# Editing a nanobody against a KCTD21-like protein

The starting design is a 118-residue nanobody that sits along a mostly helical surface of the BTB/POZ domain-containing protein KCTD21-like from Ptychodera flava. All structures and effects described here are a model's predictions, plausible but not verified by experiment.

Target sequence: MEQKMKTTVGDMVRLDVGGKMYTTSLTTLTRYPDSMLGAMFSGRVPVLTDNNGTYLIDRDGELFRYVLNFLRTSQLCLPEEFIDYGLLICGADFYQLDALKEDVIQTLKYVKAEHKRQLLETTLTK

Starting binder sequence: QVQLVESGGGLVQAGGSLRLSCAASRSISSFLQIGWYRQAPGKQRELVADISYDGSAEYADSVKGRFTIARDNAKNTAYLQMNSLKPEDTAVYYCNADTFSGVRDDLWGQGTQVTVSS

In silico complex, binder last:
């Protein structure tokens, strides 16, 4: 499969990640060339498609939204009530996105520290 | 169910040393961090030191240069070496650990008393 590096309407890519459908650009998917997605969409590794040209990824589709948004913005943005840190860390490992993995871990450290601070402030400890 | 068991507390003269141990009932290599808090009478429990999964350590300003945290993954134990102890270090010291699996996974030991006399 020949690599495309330009952002055009023809660069739109459809993904089926564990049954959840995503549409994005080739530019977004290859922003991190050393990632698994960068390798897949530069032609360096084999990819699986269906009859409609949709790329198949046998991974957690719900958590892929955070992976994809990181590729779009280079920033990790999680909802206030996010709890699946361990699963997202495993996902970041699979996609070989070290920067994402580090950001998720640092966010988890911050969240646990804030939880602990609140707990200790609301209880008079002995 | 993970349990943390502390040991090594006691009475010591100012300028002396103590080493606290926190033994875990399962592998500490899977912990996000493990460390020590302390609570003096009438005060809030405060962080003293912790050591993260990647080996990096953080210290309260009041103990930097005097206390050293380390872990021994083979023994599932974290250690707090406390040197140059001051009466202000008198407190109950609590082991605390965080895992990667949950935000509300508050793991605490029973506490060990450290008393530093002048």
């Amino acid at each position: 499969m020949e690599q495309k590096m330009k952002t055009t309407v023809g660069d739109m890519v459809r993904l089926d990640v564990g049954g959840k459908m995503y549409t994005t650009s080739l530019t977004t998917l290859t922003r991190y060339p050393d990632s698994m997605l960068g390798a897949m969409f530069s032609g360096r590794v084999p990819v699986l498609t269906d009859n409609n040209g949709t790329y198949l990824i046998d991974r957690d589709g719900e958590l892929f939204r955070y992976v994809l948004n990181f590729l779009r913005t280079s920033q990790l943005c999680l909802p206030e009530e996010f709890i699946d840190y361990g699963l997202l860390i495993c996902g970041a490992d699979f996609y070989q996105l070290d920067a994402l993995k580090e950001d998720v871990i640092q966010t988890l450290k911050y969240v646990k520290a804030e939880h602990k601070r609140q707990l200790l402030e609301t209880t008079l400890t002995k | 169910q993970v349990q943390l068991v502390e040991s090594g507390g006691g009475l010591v003269q100012a300028g002396g040393s103590l080493r606290l141990s926190c033994a875990a009932s399962r592998s500490i290599s899977s912990f996000l961090q493990i460390g020590w808090y302390r609570q003096a009478p009438g005060k809030q429990r405060e962080l003293v030191a912790d050591i993260s999964y990647d080996g990096s350590a953080e210290y309260a300003d009041s103990v930097k240069g005097r206390f050293t945290i380390a872990r021994d993954n083979a023994k599932n134990t974290a250690y707090l070496q406390m040197n140059s102890l001051k009466p202000e270090d008198t407190a109950v010291y609590y082991c605390n650990a965080d895992t990667f699996s949950g935000v509300r996974d508050d793991l605490w030991g029973q506490g060990t008393q450290v008393t530093v006399s002048s």

Numbering runs sequentially along each chain, without an antibody scheme. The binder's CDR1 and CDR2 loops meet the target helix around I105, L108 and K109. CDR3 engages target K112 and K116 and reaches across to Y85 and I89, while the framework rests against target K116 and L120.

## Step 1: L32F

Q: Binder L32, in CDR1, lies against target L108, K109 and K112. How would you describe the impact of L32F on binding?

A: Strongly positive, by prediction, and the edit is kept. F32 retains those contacts and adds target I105, so the larger ring probably covers this nonpolar patch more fully. Elsewhere, binder S56 gains a hydrogen bond to target K109, while binder V103 leaves target Y85 and V111.

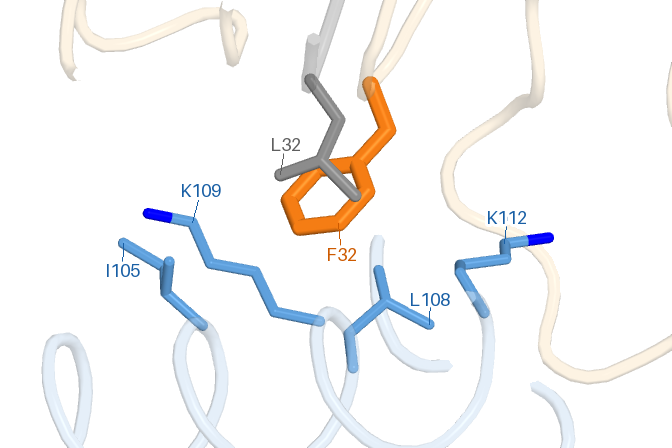
L32F with target I105, L108, K109 and K112, showing the old side chain in gray, the new in orange and target residues in blue. The close-ups each come from a single predicted structure, whose polar contacts are dashed; the text goes by what most predictions agree on, which may be fewer bonds.

## Step 2: T99V

Q: Binder T99, in CDR3, makes a backbone hydrogen bond to target K112. Is T99V worth making?

A: Probably not; binding is predicted to fall sharply. The backbone bond survives, but target K112 loses a hydrogen bond with binder V103 and a salt bridge with binder D105. Valine is close to threonine in size, so the missing hydroxyl may have helped shape the loop.

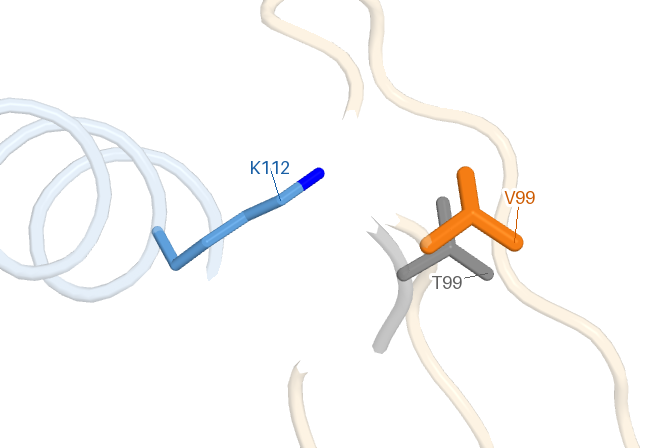
T99V beside target K112.

## Step 3: F32H

Q: Binder F32 covers target I105, L108, K109 and K112. After F32H, how well does the nanobody bind?

A: Far less well, the model predicts, and it cannot place the binder reliably. Histidine keeps a ring but is smaller and more polar, which probably suits this greasy patch poorly.

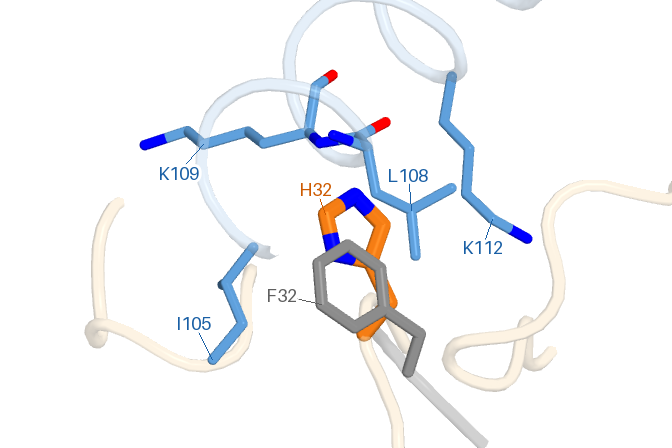
F32H with target I105, L108, K109 and K112.

## Step 4: D54W/T99Y

Q: Binder D54, in CDR2, grazes target I105, and binder T99 bonds to target K112. Does D54W/T99Y reduce affinity?

A: Yes, predicted affinity drops steeply. W54 settles against target I105 and Y99 keeps the backbone bond. However, binder Y53 loses target I105, and binder S56 and D106 lose their links to target K109 and K116. The bulky rings may displace their neighbours, though neither edit can be blamed alone.

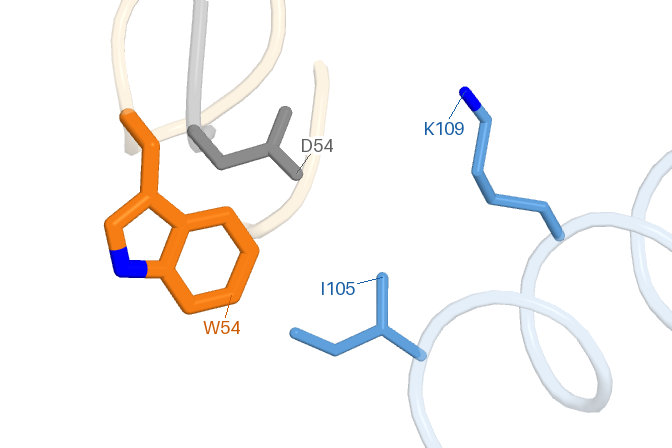
D54W with target I105 and K109.

## Step 5: D54N/S56R

Q: In CDR2, binder D54 brushes target I105, and binder S56 hydrogen-bonds to target K109. Is D54N/S56R an improvement over the best design so far?

A: Yes, a predicted improvement, and both edits join L32F. R56 forms a salt bridge with target E102, while binder Q33 picks up a hydrogen bond to target K109. N54 still hardly meets the target, so the new charge pair is the likelier cause, although it is not tested alone.

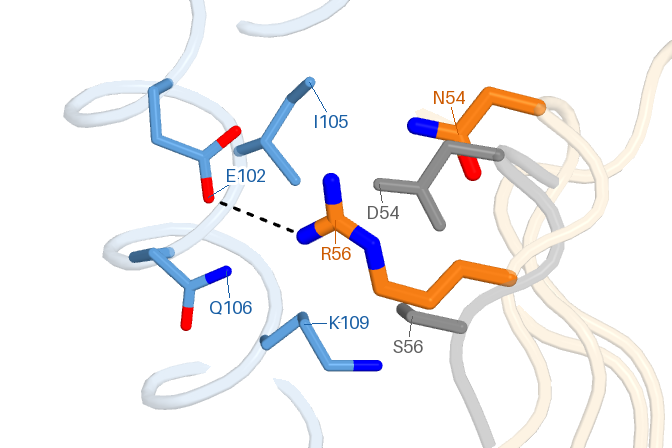
D54N/S56R with target E102, I105, Q106 and K109.

## Step 6: F32V/Y53T

Q: Binder F32 rests on target I105, L108 and K109, and binder Y53, in CDR2, shares I105. With budget only for better binding, does F32V/Y53T qualify?

A: It doesn't; predicted binding falls a long way, and no dependable arrangement of the complex emerges. Exchanging two aromatic rings for short, branched side chains probably leaves the surface around target I105 poorly covered.

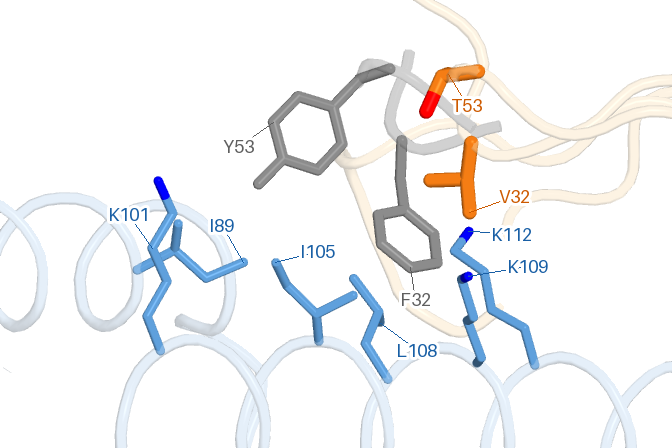
F32V/Y53T with target I89, I105, L108 and K109.

## Step 7: R104L

Q: Binder R104, in CDR3, leans on target H115 and hydrogen-bonds to target Q118. What impact does R104L have on binding?

A: Negligible, by prediction, so arginine stays. L104 touches target H115 and L119 but gives up the hydrogen bond. The added nonpolar contact may roughly repay the polar one lost.

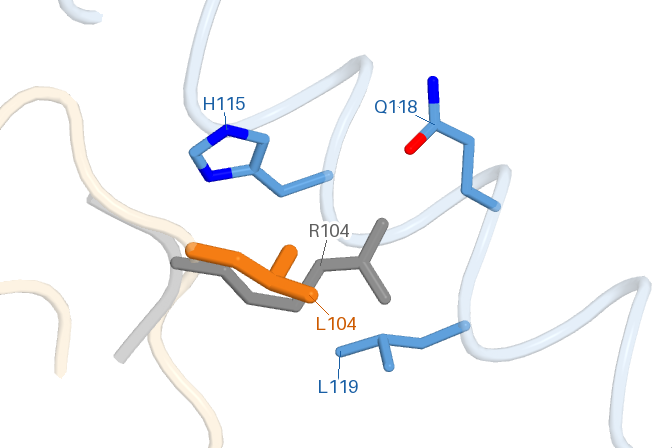
R104L with target H115, Q118 and L119.

## Step 8: R56L/S101V/G102V

Q: Binder R56 pairs with target E102, while CDR3 residues S101 and G102 make backbone hydrogen bonds to target K112 and I83, respectively. Is R56L/S101V/G102V worth it?

A: Probably not; a large loss of binding is predicted. V101 keeps its bond, but L56 finds no lasting partner. V102 trades its bond for packing against target I83, Y85 and V111, and binder R104 leaves target H115. Losing both the salt bridge and glycine's backbone freedom may outweigh the new packing.

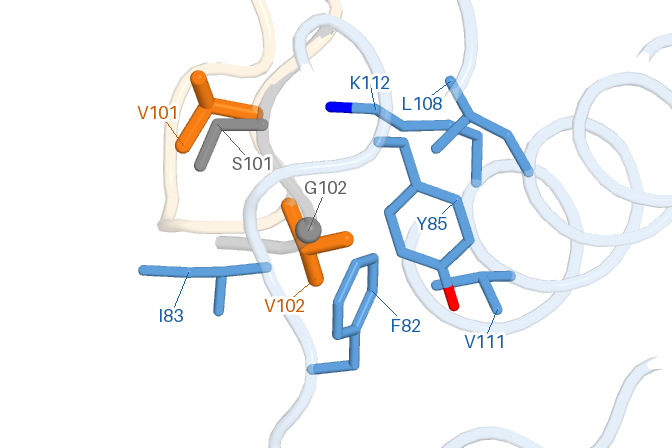
S101V/G102V with target I83, Y85, V111 and K112.

## Step 9: R104K/D106N

Q: In CDR3, binder R104 meets target H115 and Q118, and binder D106 only skims target L119. After R104K/D106N, how well does the nanobody bind?

A: About as well as before, the model predicts, and neither edit is kept. Lysine, also long and positive, reproduces arginine's contacts, and N106 remains at the margin, which probably explains the tie.

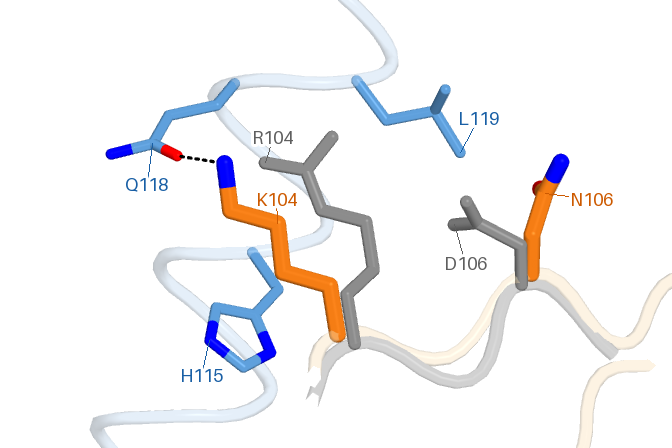
R104K/D106N with target H115, Q118 and L119.

## Step 10: S101H

Q: Binder S101 holds target K112 through a backbone hydrogen bond. Does S101H reduce affinity?

A: Yes, it greatly reduces predicted affinity. H101 loses that bond and only grazes target I83. Binder G102 switches its bond from target I83 to K112, and binder Q33 and R56 lose their polar links, despite some added packing elsewhere. Histidine may reshape the loop enough to shift the whole binder.

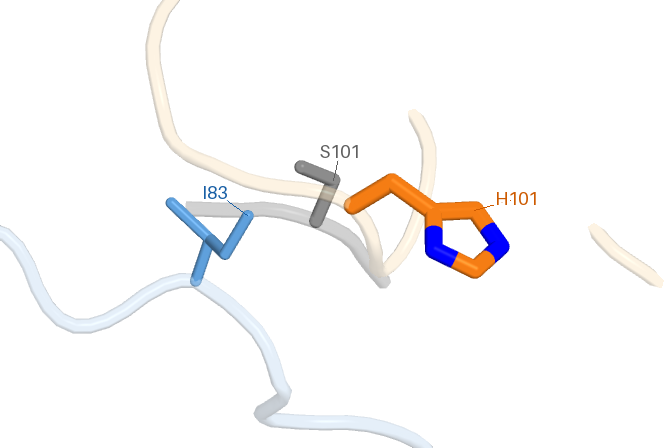
S101H beside target I83.

## Step 11: S101K/D105E

Q: Binder S101 and D105, both in CDR3, hold target K112 by a backbone bond and a salt bridge. Does S101K/D105E improve on the best design so far?

A: No, it is predicted to be on par and is not kept. Both links survive, and binder K101 adds packing on target I83 and a salt bridge to target D84. These extra contacts bring no clear gain, but they suggest that a long side chain can fit here.

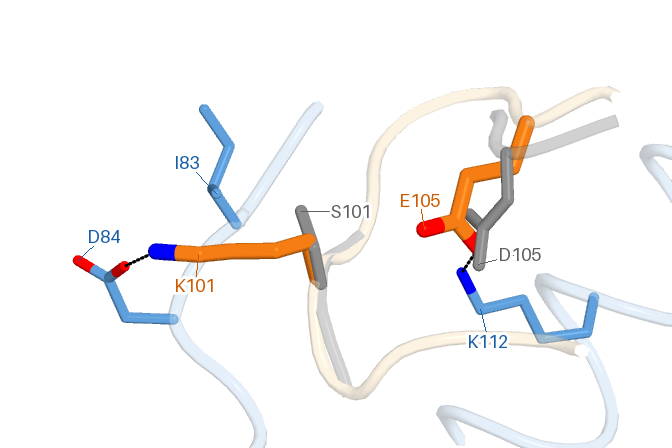
S101K/D105E with target I83, D84 and K112.

## Step 12: R56N/F100Y/S101Q

Q: Binder R56 pairs with target E102. In CDR3, F100 sits on target G86 and I89, and S101 bonds to target K112. If only gains are worth paying for, does R56N/F100Y/S101Q qualify?

A: It doesn't; predicted binding goes down. Y100 and Q101 preserve the old contacts, and Q101 adds target I83. N56 has no stable partner, though, and binder Q33 loses target K109. The missing salt bridge is a plausible cause, but the edits are not separated.

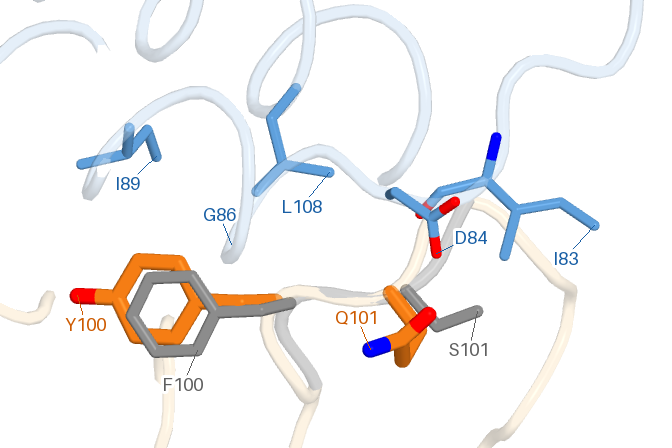
F100Y/S101Q with target I83, G86 and I89.

## Step 13: S52I/V103A/R104P

Q: Binder S52, in CDR2, hydrogen-bonds to target K109. In CDR3, V103 touches target I83, and R104 meets target H115 and Q118. How does S52I/V103A/R104P affect binding?

A: Positively, by prediction, and all three edits are carried forward. I52 lies against target I105, A103 makes a backbone bond to target K112, and P104 keeps target H115. Binder Y53 also reaches target I89. Broader nonpolar packing and a stiffer loop may both help, but no single edit can take the credit.

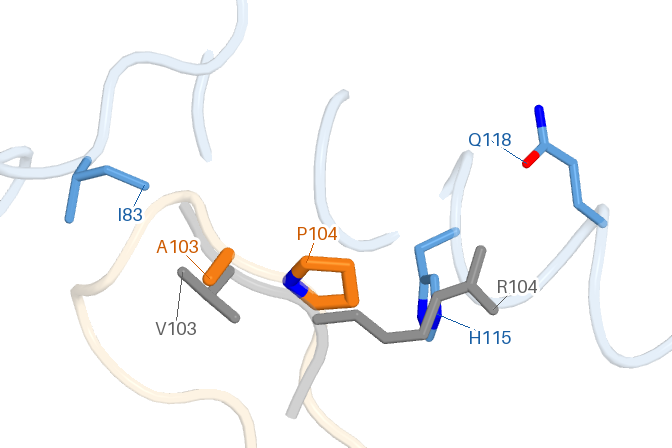
V103A/R104P with target I83, H115 and Q118.

## Step 14: F32L

Q: Binder F32 still contacts target I105, L108 and K109. Is returning to leucine with F32L worthwhile?

A: Probably not; binding is predicted to fall. L32 keeps target L108 and K109 but misses I105. Binder I52 also slips from target I105 to K109, and binder Y53 loses target I89. As in step 1, the ring appears to fill this patch better, and it may also position its neighbours.

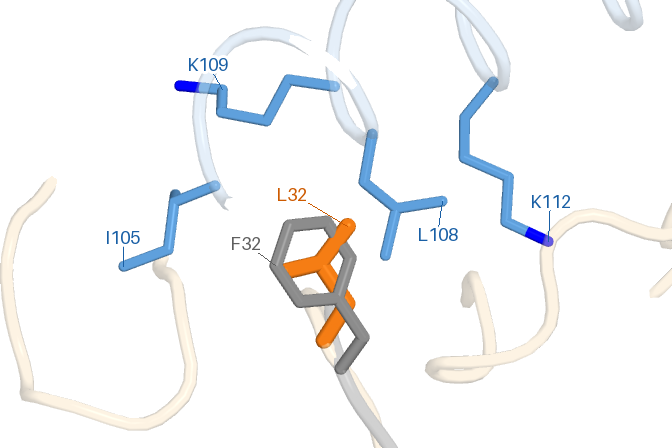
F32L with target I105, L108, K109 and K112.

## Step 15: F32L/R56N/F100M

Q: Binder F32 covers the patch around target I105, binder R56 pairs with target E102, and binder F100 rests on target G86 and I89. After F32L/R56N/F100M, how well does the nanobody bind?

A: Less well, according to the model. L32 misses target I105, N56 loses the salt bridge, and M100 gains a backbone bond to target G86 but gives up I89. Binder Q33 and D50 also release target K109. Any of these losses could contribute.

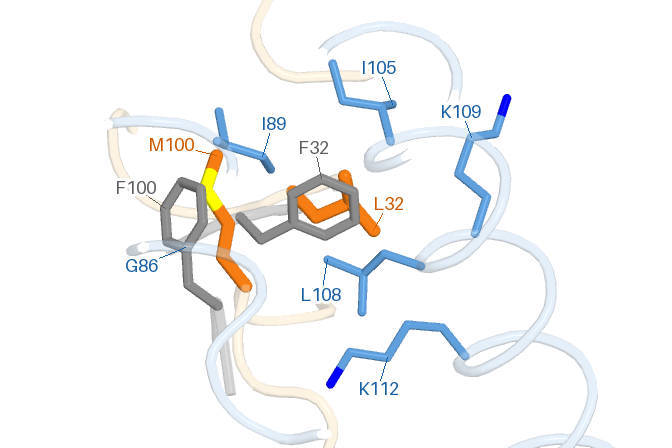
F32L/F100M with target G86, I89, I105 and L108.

## Step 16: D98E/S101D

Q: Binder D98, in CDR3, touches target K112 and forms a salt bridge with target K116, while binder S101 bonds to K112. Does D98E/S101D reduce affinity?

A: Yes, the predicted reduction is large. E98 forms salt bridges with both lysines, but D101 loses the backbone bond, and binder I52 and N96 lose packing contacts. Extra negative charge apparently cannot make up for a disturbed fit, even beside lysines.

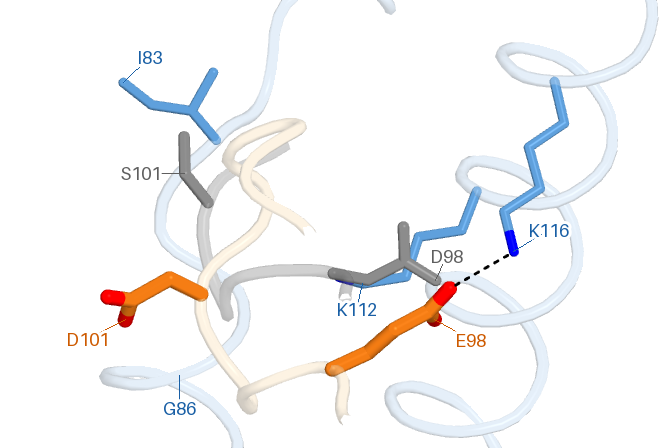
D98E/S101D with target I83, G86, K112 and K116.

## Step 17: D98Y/P104N

Q: Binder D98 meets target K112 and K116, and binder P104 rests on target H115. Is D98Y/P104N an improvement over the best design so far?

A: No, it is a predicted step backward. Y98 still touches target K112, and N104 keeps target H115. The salt bridge to target K116 passes to binder D106, and binder T99 loses its backbone bond. Removing the acid, the proline or both may loosen the loop.

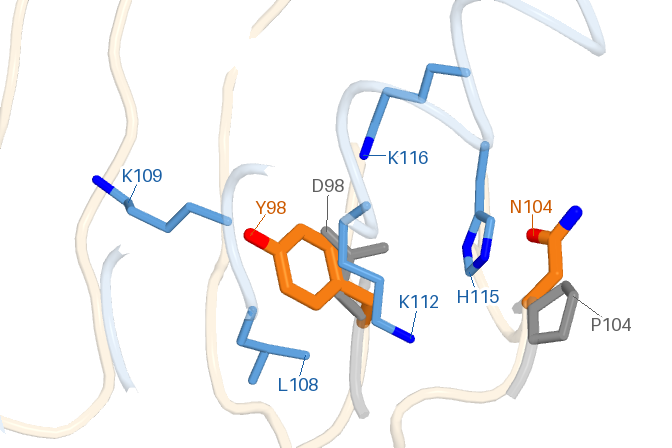
D98Y/P104N with target K112, H115 and K116.

## The final design: L32F/S52I/D54N/S56R/V103A/R104P

The best design overall combines the edits from steps 1, 5 and 13. It is predicted to bind far better than the start, and its interface is modelled with confidence.

Final binder sequence: QVQLVESGGGLVQAGGSLRLSCAASRSISSFFQIGWYRQAPGKQRELVADIIYNGRAEYADSVKGRFTIARDNAKNTAYLQMNSLKPEDTAVYYCNADTFSGAPDDLWGQGTQVTVSS

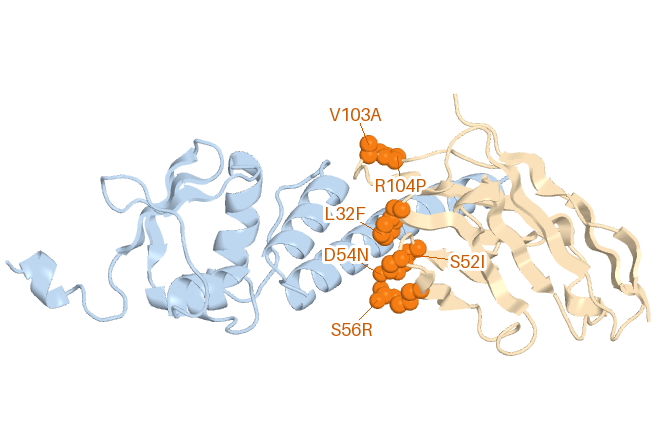
The final complex, with the target in pale blue, the binder in pale orange and side chains that differ from the start as orange spheres.

## What this target wants from a binder

The predictions favor broad nonpolar cover over target I105, L108 and I89. Phenylalanine at binder position 32 is the best supported choice, with binder I52, Y53 and F100 completing the patch. They also favor well-placed charges: binder R56 opposite target E102, binder D50 and E58 at target K109, binder D105 at target K112, and binder D98 at target K116.

In CDR3, the favored shape surrounds target K112 with backbone hydrogen bonds from binder T99, S101 and A103. Binder position 104 is more forgiving, with arginine, lysine and leucine faring alike and proline present in the final design.

The predictions argue against smaller or more polar residues at binder position 32, valine at 99 and histidine at 101. Less certainly, because the evidence comes from combined edits, they discourage removing the charges at 56 and 98, placing an acid at 101, or replacing binder G102.